Nanobody design against a phosphoribosylglycinamide formyltransferase

A leucine on a beta strand, offering both a nonpolar side chain and backbone groups free to hydrogen bond, marks this site on phosphoribosylglycinamide formyltransferase from unclassified Candidatus Omnitrophota. All structures and binding effects described here are computed, and none has been measured.

Target sequence, possibly one domain of the protein: MTKRSPVKLAVFCSGFGSNFQAILDAARRKKISARVALMVCDNPRAPALLRARRHRVPVVLVEPRLFKTRENYERFLGRILKNQEVDAVVLAGFMRIFSPVFIRAFRGRILNVHPSFLPRFKGARAIEDAFRAKAKETGVSVHLVTETVDAGPILLQRKVKILKTDTLKTLTAKIHKVEHQIYPLAIQQFIQRRGKNVKGRH

Starting nanobody: QVQLVESGGGLVQAEGSLRLSCLVSGDTFSNSDMGWYRQAPGKQREFVARIYTADITLYADSVRGRFTISKDNSKKTLYLQMGSLQPEDTAVYYCRLYPGGYYWGQGTQVTVSS

Backbone model:
């Protein structure tokens, strides 16, 4: 009987870390069959750093400005993640777009949550764009990251209605609530699919 | 409470060597990213070196190949071995500890004469 190590997640944050908190809570409650092994941060002032401390999650703080190129930064991050035996990267408010260097190194193992029902409303202003377009609905999509921004395989989606009485603020709050609900579910589905399809790693 | 005490600075001739030490008190040493920064007169504080694991370090281009960062977990001490020193290396050197905030030491003066 082969004993398997728990799946190790690295959660990437630049800011407040509400999705990071939702993932930590789900892991604590055993709703995710994985360990949040480290939190990776590019912003020394990110409030998410306090969440990592409270939960005793190791932090890797690496500021991109210390590197001449984005690719050198990404190669350095990759070395740390491989040294720590990270199985999957979970983007949770990480504000940087990866180059092919990082994406190829972690192909099929980078998850992101996007605040729209993809393929509609791609891009950094997805919530505002849906609201401004007077759309009747939008959503939240969890997907694998590929070299094409916001276009990777969808893991899980959920629609969110936009009511005539909504403001941008209330719509944003509704979307964040759905993110906190479906991101842990999508991570668990990813882990389960990975366990079925992955041959031994050594 | 975390305290950082730097030592090992001094006056040295160009091409000389110094070893800086930073003694860390408190319980955070083993789980912390640690580094050295420096500030020359009239300049902003700048990055020198950081250590993430014994095998994974980062250096500023200006010191790569001349300086070596290391730590000794049993002594709770961070080191900076400085070689081939130049007058441009003259600065106050600061130890820094992550995560959980910006803990700085008091600094140690390094002066490199030409």
């Amino acid at each position: 009987m082969t004993k398997r190590s728990p799946v190790k997640l690295a959660v990437f944050c630049s800011g407040f870390g509400s999705n990071f908190q939702a993932i930590l809570d789900a892991a604590r409650r055993k709703k995710i069959s994985a360990r949040v092994a480290l939190m990776v941060c590019d912003n020394p002032r990110a409030p998410a750093l306090l969440r990592a401390r409270r939960h005793r999650v190791p932090v890797v703080l690496v500021e991109p400005r210390l590197f001449k190129t984005r690719e050198n930064y990404e190669r350095f991050l990759g070395r740390i993640l491989k040294n720590q035996e990270v199985d999957a990267v979970v983007l949770a408010g990480f504000m940087r777009i990866f180059s092919p260097v990082f994406i190829r190194a972690f192909r099929g193992r980078i998850l992101n949550v996007h605040p729209s029902f993809l393929p509609r409303f791609k891009g950094a202003r997805a919530i505002e764009d849906a609201f401004r377009a007077k759309a009747k609905e939008t959503g939240v999509s969890v997907h694998l990251v590929t070299e094409t921004v916001d276009a990777g395989p969808i893991l899980l989606q959920r629609k969110v209605k936009i009511l005539k009485t909504d403001t941008l603020k209330t719509l944003t709050a509704k979307i964040h609530k759905v993110e906190h609900q479906i991101y842990p579910l999508a991570i668990q589905q990813f882990i389960q699919r990975r366990g079925k399809n992955v041959k031994g790693r050594h | 409470q975390v305290q950082l005490v730097e030592s090992g600075g001094g006056l040295v001739q160009a091409e000389g060597s110094l070893r800086l030490s930073c003694l860390v008190s408190g319980d955070t040493f083993s789980n912390s990213d640690m580094g050295w920064y420096r500030q020359a007169p009239g300049k902003q504080r700048e990055f020198v070196a950081r250590i993430y694991t014994a095998d994974i370090t980062l250096y500023a281009d200006s010191v790569r190949g001349r300086f070596t960062i290391s730590k000794d977990n049993s002594k709770k001490t961070l080191y900076l071995q400085m070689g081939s020193l130049q007058p441009e290396d003259t600065a106050v050197y600061y130890c820094r500890l992550y995560p959980g905030g910006y803990y700085w030491g008091q600094g140690t003066q390094v002066t490199v004469s030409s």

Residues are numbered sequentially along each chain, without an antibody numbering scheme. The leucine is target L61, and its backbone takes hydrogen bonds from binder D33, R50 and Y52. In CDR2, Y52, I56 and L58 cover a hydrophobic patch that includes target V60, V62, L66, F76 and I80. In CDR3, Y98 and P99 rest on target L61 and V59 respectively. Salt bridges join binder R50 to target E63 and binder D61 to target K68. All mutations below are in the binder.

Trial 1, N31R, leaves predicted affinity about the same. The CDR1 asparagine has no steady contact, while the arginine lies against target P58. That added contact brings no evident benefit, and the starting nanobody remains the best design so far.

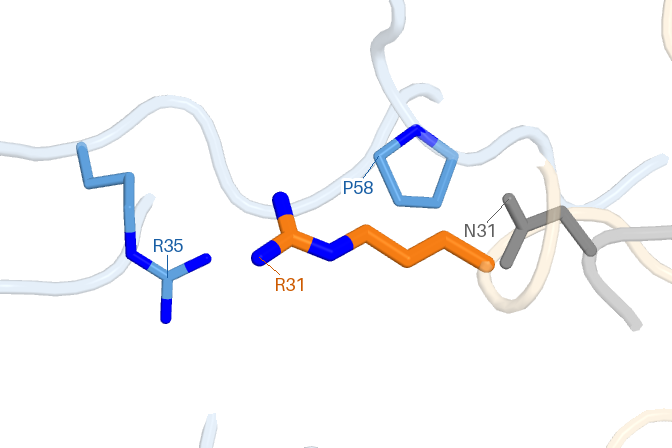
N31R near target R35 and P58, with the old side chain gray, the new one orange and target residues blue, as in every close-up. Throughout, dashed lines are the polar contacts of just the one model drawn; the text follows the consensus of the predictions, so the two can differ.

In trial 2, Y52Q/D55E is a large predicted loss and is discarded. Binder Y52 normally sits against target V60, V62, F76 and I80, whereas D55 only grazes target R79. The variant cannot be placed reliably, so its contacts are unknown. Replacing an aromatic ring with a polar amide in this hydrophobic patch is the likelier cause, though the two mutations are not separated.

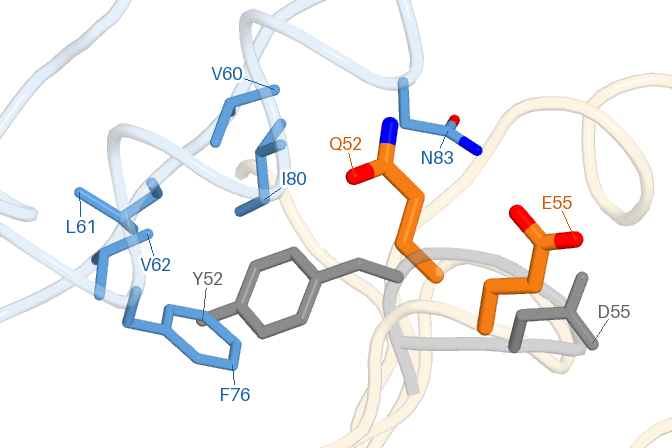
Y52Q/D55E laid onto the earlier design's pose, with target V60, L61, V62, F76, I80 and N83.

Trial 3, Y52E/I56P, is computed to be strongly unfavorable. Again no dependable binding pose emerges. Glutamate would put a charge where the tyrosine meets nonpolar side chains. Proline would constrain CDR2 and replace an isoleucine that contacts target F76, I80 and N83. Either could be damaging, and neither is kept.

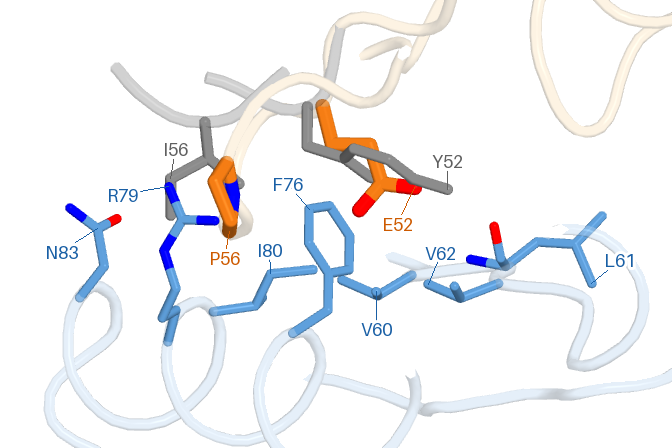
Y52E/I56P laid onto the earlier design's pose, with target V60 to V62, F76, R79, I80 and N83.

With A54G in trial 4, predicted affinity is higher. The alanine makes no lasting contact and the glycine only brushes target N83 and Q84, but their neighbors gain. Binder T53 now packs against and hydrogen bonds to target Q84, and binder Y52 adds packing on target L61. Glycine probably lets CDR2 settle closer to the helix, through its small size or its backbone freedom. This becomes the best design so far.

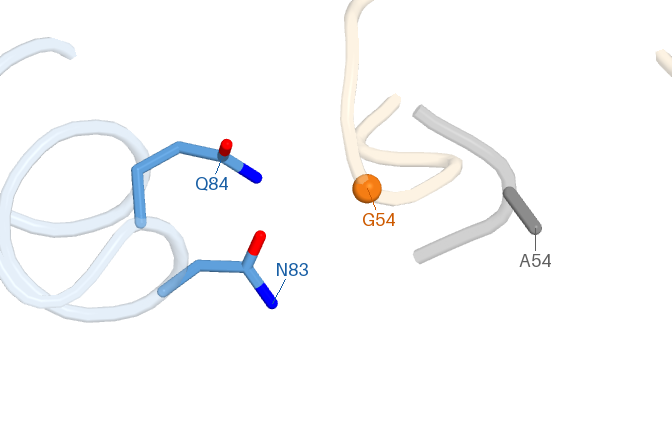
A54G beside target N83 and Q84, with the old binder laid onto the new pose.

Trial 5 makes G54S/I56T, which is far inferior by the score and is dropped. No pose can be trusted. Serine gives up the freedom of glycine, while threonine puts a smaller, more polar group where binder I56 lies along target F76, R79, I80 and N83. Both could weaken the fit to the helix, in unknown shares.

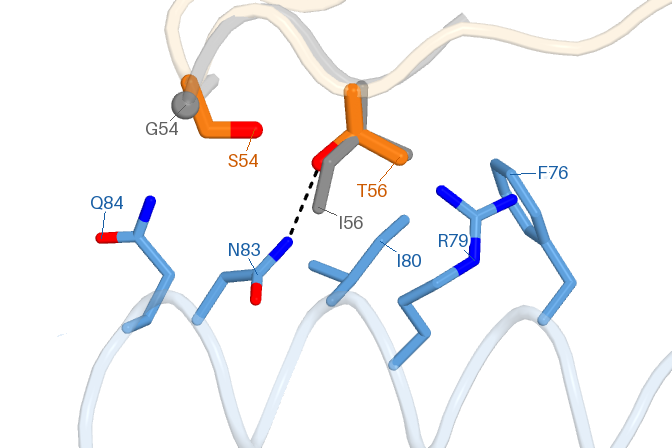
G54S/I56T with target F76, R79, I80, N83 and Q84.

Y52W/T53S, in trial 6, brings a large predicted loss. Tryptophan enlarges the ring in the hydrophobic patch, and serine removes a methyl group from the residue that meets target Q84. With no credible pose, there are no new contacts to show which change matters. The A54G design stands.

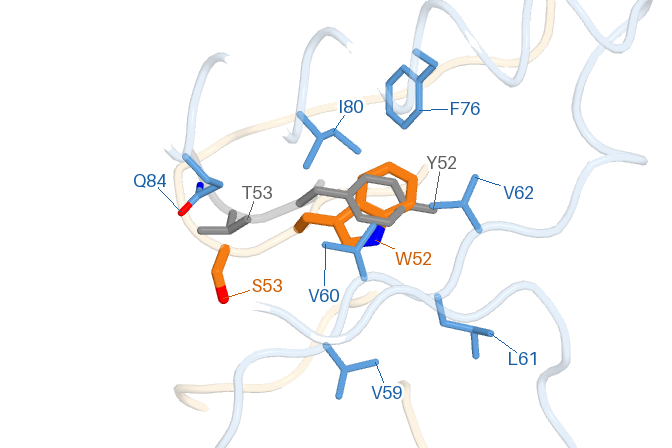
Y52W/T53S with target V59 to V62, F76, I80 and Q84.

For trial 7, D33E/G54N, predicted affinity is lower. Binder D33 by now only skims target V59 to L61, and the longer glutamate reaches L61, packing on it and hydrogen bonding to its backbone. CDR3 also gains hydrogen bonds to target R45 and R53. However, N54 finds no steady partner, binder T53 loses target Q84, and binder I56 loses target R79. A looser CDR2 without its glycine may outweigh the new bonds. The pair is set aside.

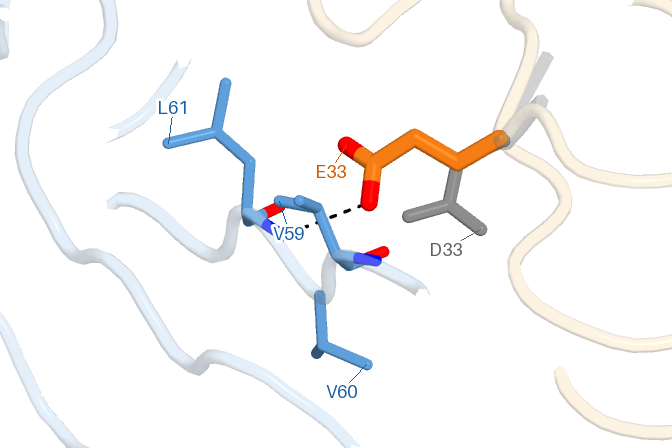
D33E beside target V59, V60 and L61.

Trial 8, D33T/Y98F, is a large predicted gain. Where the aspartate barely reaches the strand, threonine hydrogen bonds to the backbone of both target V59 and L61. A short, neutral hydroxyl plausibly suits this spot because it can both donate and accept hydrogen bonds without burying a charge. Binder F98 packs on target L61 as the tyrosine does. Elsewhere, binder D27 gains a salt bridge to target R56 and binder P99 meets target R53, while the bridge to target K68 disappears. The contacts point toward T33, but neither mutation is tested alone. Both are carried forward.

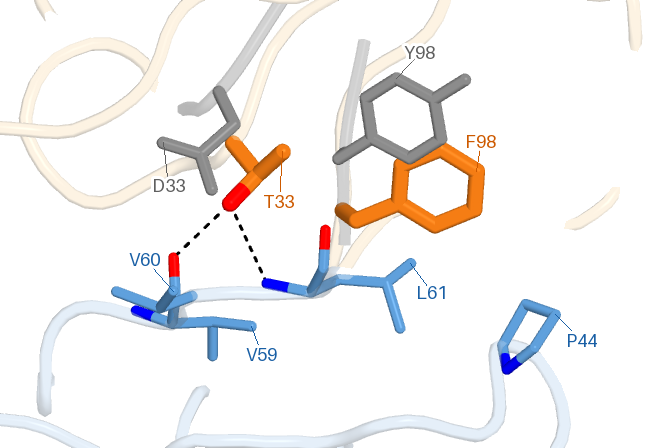
D33T/Y98F with target P44, V59, V60 and L61.

In trial 9, I56L/T57S is inferior by the score and is not kept. Leucine retains contact with target F76, R79 and I80 but loses N83. Position 57 only grazes target F76 with either side chain, and binder T33 adds packing on target L61. Isoleucine's shape may fit the helix better, although serine could also alter the loop.

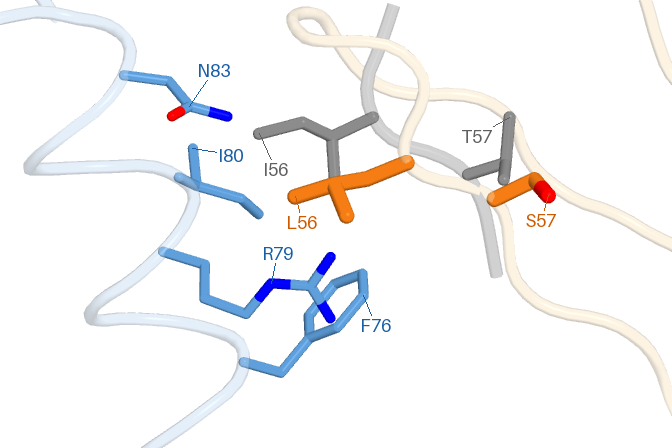
I56L/T57S with target F76, R79, I80 and N83.

Trial 10, Y52F, is computed to be roughly neutral. Phenylalanine keeps the packing on target V60, V62, F76 and I80, but loses both the packing and the backbone hydrogen bond at L61. Binder T33 picks up contact with target L61, and binder F98 with target P44. The ring therefore appears to matter more than its hydroxyl. The best design so far keeps tyrosine.

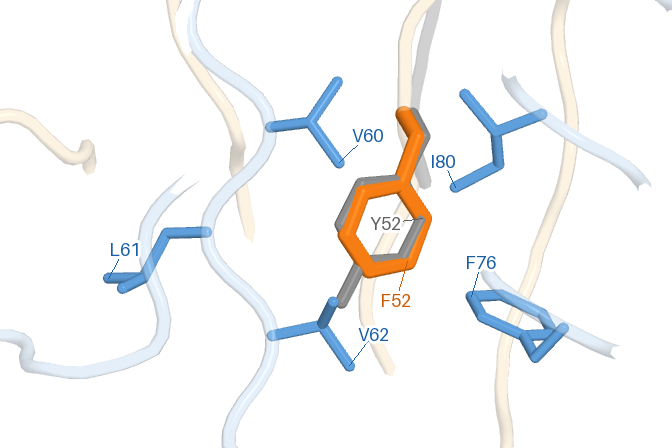
Y52F with target V60, L61, V62, F76 and I80.

N31R/S32A, in trial 11, is computed to be favorable. Binder N31 has been resting on target P58, and the arginine makes no steady contact. Position 32 takes over, changing from a serine that grazes target V59 to an alanine packed on P58. Binder F29 also comes to lie against target R56. A methyl group suits the nonpolar proline ring, and N31R alone is neutral in trial 1, so alanine is the likelier contributor, though that comparison uses an earlier background. The pair joins the best design so far.

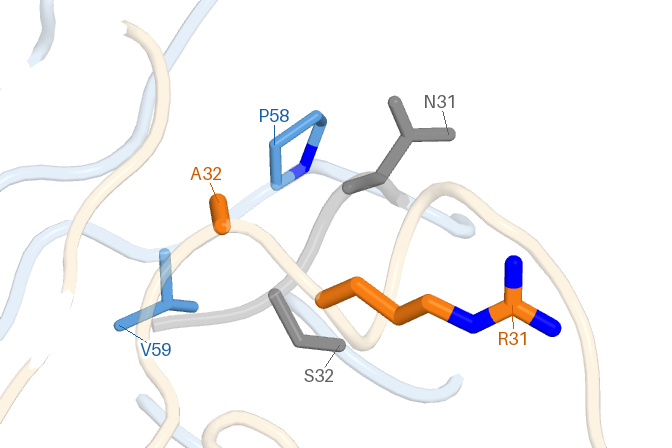
N31R/S32A beside target P58 and V59, with the old binder laid onto the new pose.

Trial 12 introduces D27Y/G54N, a predicted loss. Tyrosine gives up the salt bridge to target R56 and only brushes target R53, while N54 again has no steady partner. Binder F29 and A32 lose their packing, and binder T33 loses its hydrogen bond to target L61. The bridge may help hold CDR1 in place, but G54N also appears in unfavorable trial 7 and may share the cost. Neither is retained.

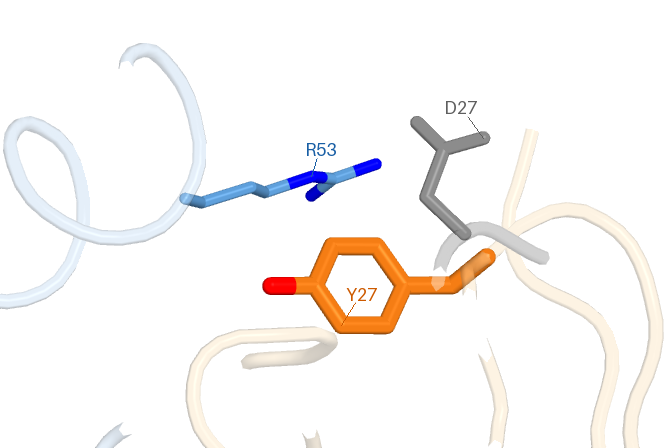
D27Y near target R53, with the old binder laid onto the new pose.

Predicted affinity is much lower with F29W/T33D in trial 13. Tryptophan loses the phenylalanine's contact with target R56, and aspartate trades two backbone hydrogen bonds for a glancing touch on the strand. Binder A32 and P99 lose contact with target P58 and R53 respectively, and binder R31 moves against target R56, bringing positive charges together. The result fits a preference for threonine at 33 without isolating it, and the variant is dropped.

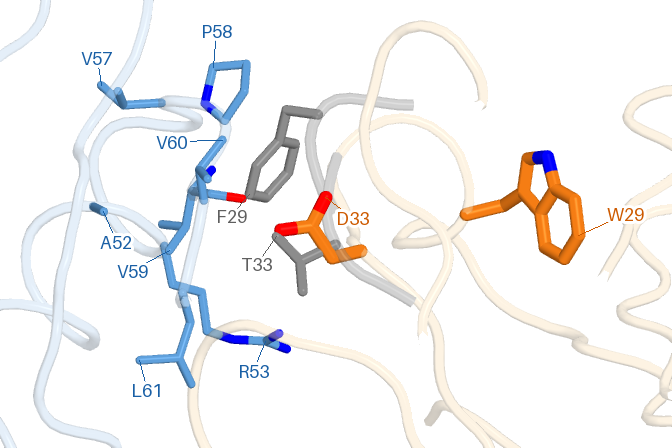
F29W/T33D with target A52, R53 and V57 to L61.

Trial 14, P99W, is inferior by the score, so proline stays. This CDR3 proline sits against target R53 and V59. Tryptophan keeps R53 and reaches R56 but leaves V59. Binder Y103 gains a hydrogen bond to target R53, yet binder F29 and A32 lose their packing. The bulky ring seems to claim target R56 at the expense of CDR1.

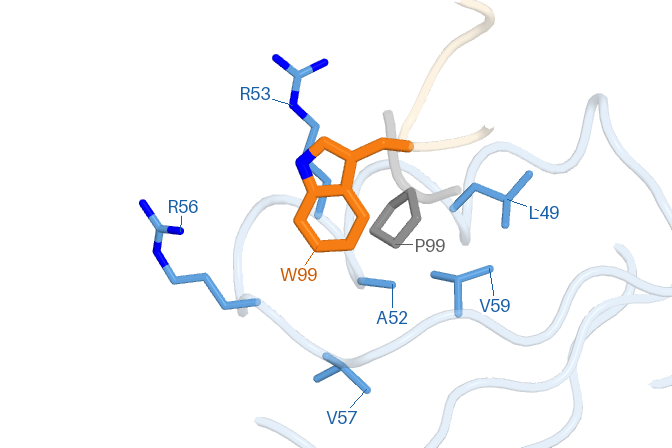
P99W with target L49, A52, R53, R56, V57 and V59.

In trial 15, F29L/Y52W is computed to be unfavorable and is not adopted. Binder W52 keeps all of the tyrosine's contacts, so tryptophan can be accommodated, at least in this background, despite trial 6. The visible damage is in CDR1. L29 makes no steady contact, the D27 salt bridge breaks, and A32 leaves target P58. Binder R31 moves onto target P58 and the like-charged R56. This suggests that F29 helps organize the loop, although a cost from tryptophan cannot be excluded.

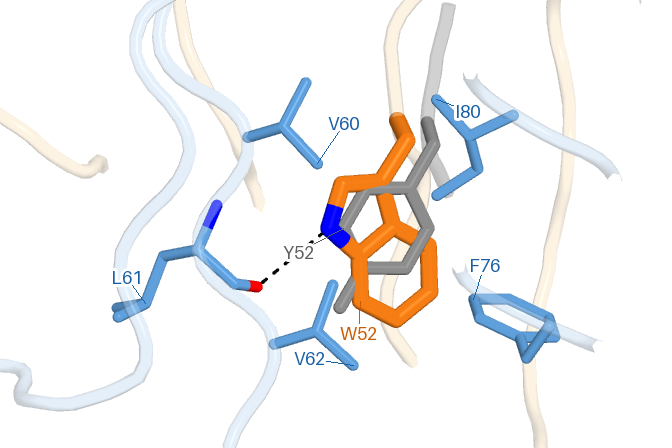
Y52W with target V60, L61, V62, F76 and I80.

The best design overall comes from trial 11 and carries N31R/S32A/D33T/A54G/Y98F. It has a confidently modelled interface and is far superior to the start by the score.

Final nanobody: QVQLVESGGGLVQAEGSLRLSCLVSGDTFSRATMGWYRQAPGKQREFVARIYTGDITLYADSVRGRFTISKDNSKKTLYLQMGSLQPEDTAVYYCRLFPGGYYWGQGTQVTVSS

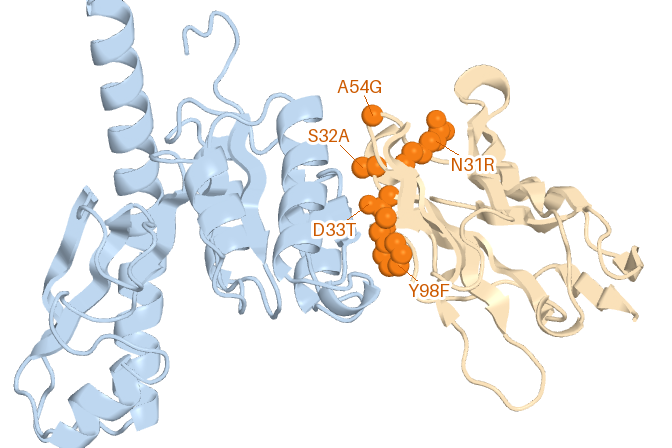
The whole final complex, with the target pale blue, the binder pale orange and side chains that differ from the start as orange spheres.

The predictions favor a binder that hydrogen bonds to the backbone of target V59 and L61 while covering the hydrophobic patch beside them. Binder T33 and R50 supply such bonds, with R50 also pairing with target E63. The patch suits an aromatic ring at binder position 52, where tyrosine and phenylalanine fare alike, and isoleucine at 56. Binder F47, L58 and F98 add nonpolar cover but are not tested individually. Glycine at 54 is favored, apparently because it lets binder T53 reach target Q84. Toward target R56 and P58, the preferred arrangement is an acidic residue at 27, phenylalanine at 29, alanine at 32 and a compact proline at 99.

The predictions disfavor tryptophan at 99. Paired mutations also argue, less directly, against polar replacements at 52 and 56, acids at 33, serine or asparagine at 54, and changes that bring binder R31 against target R56. A new contact is no assurance of a predicted gain when neighboring residues lose theirs.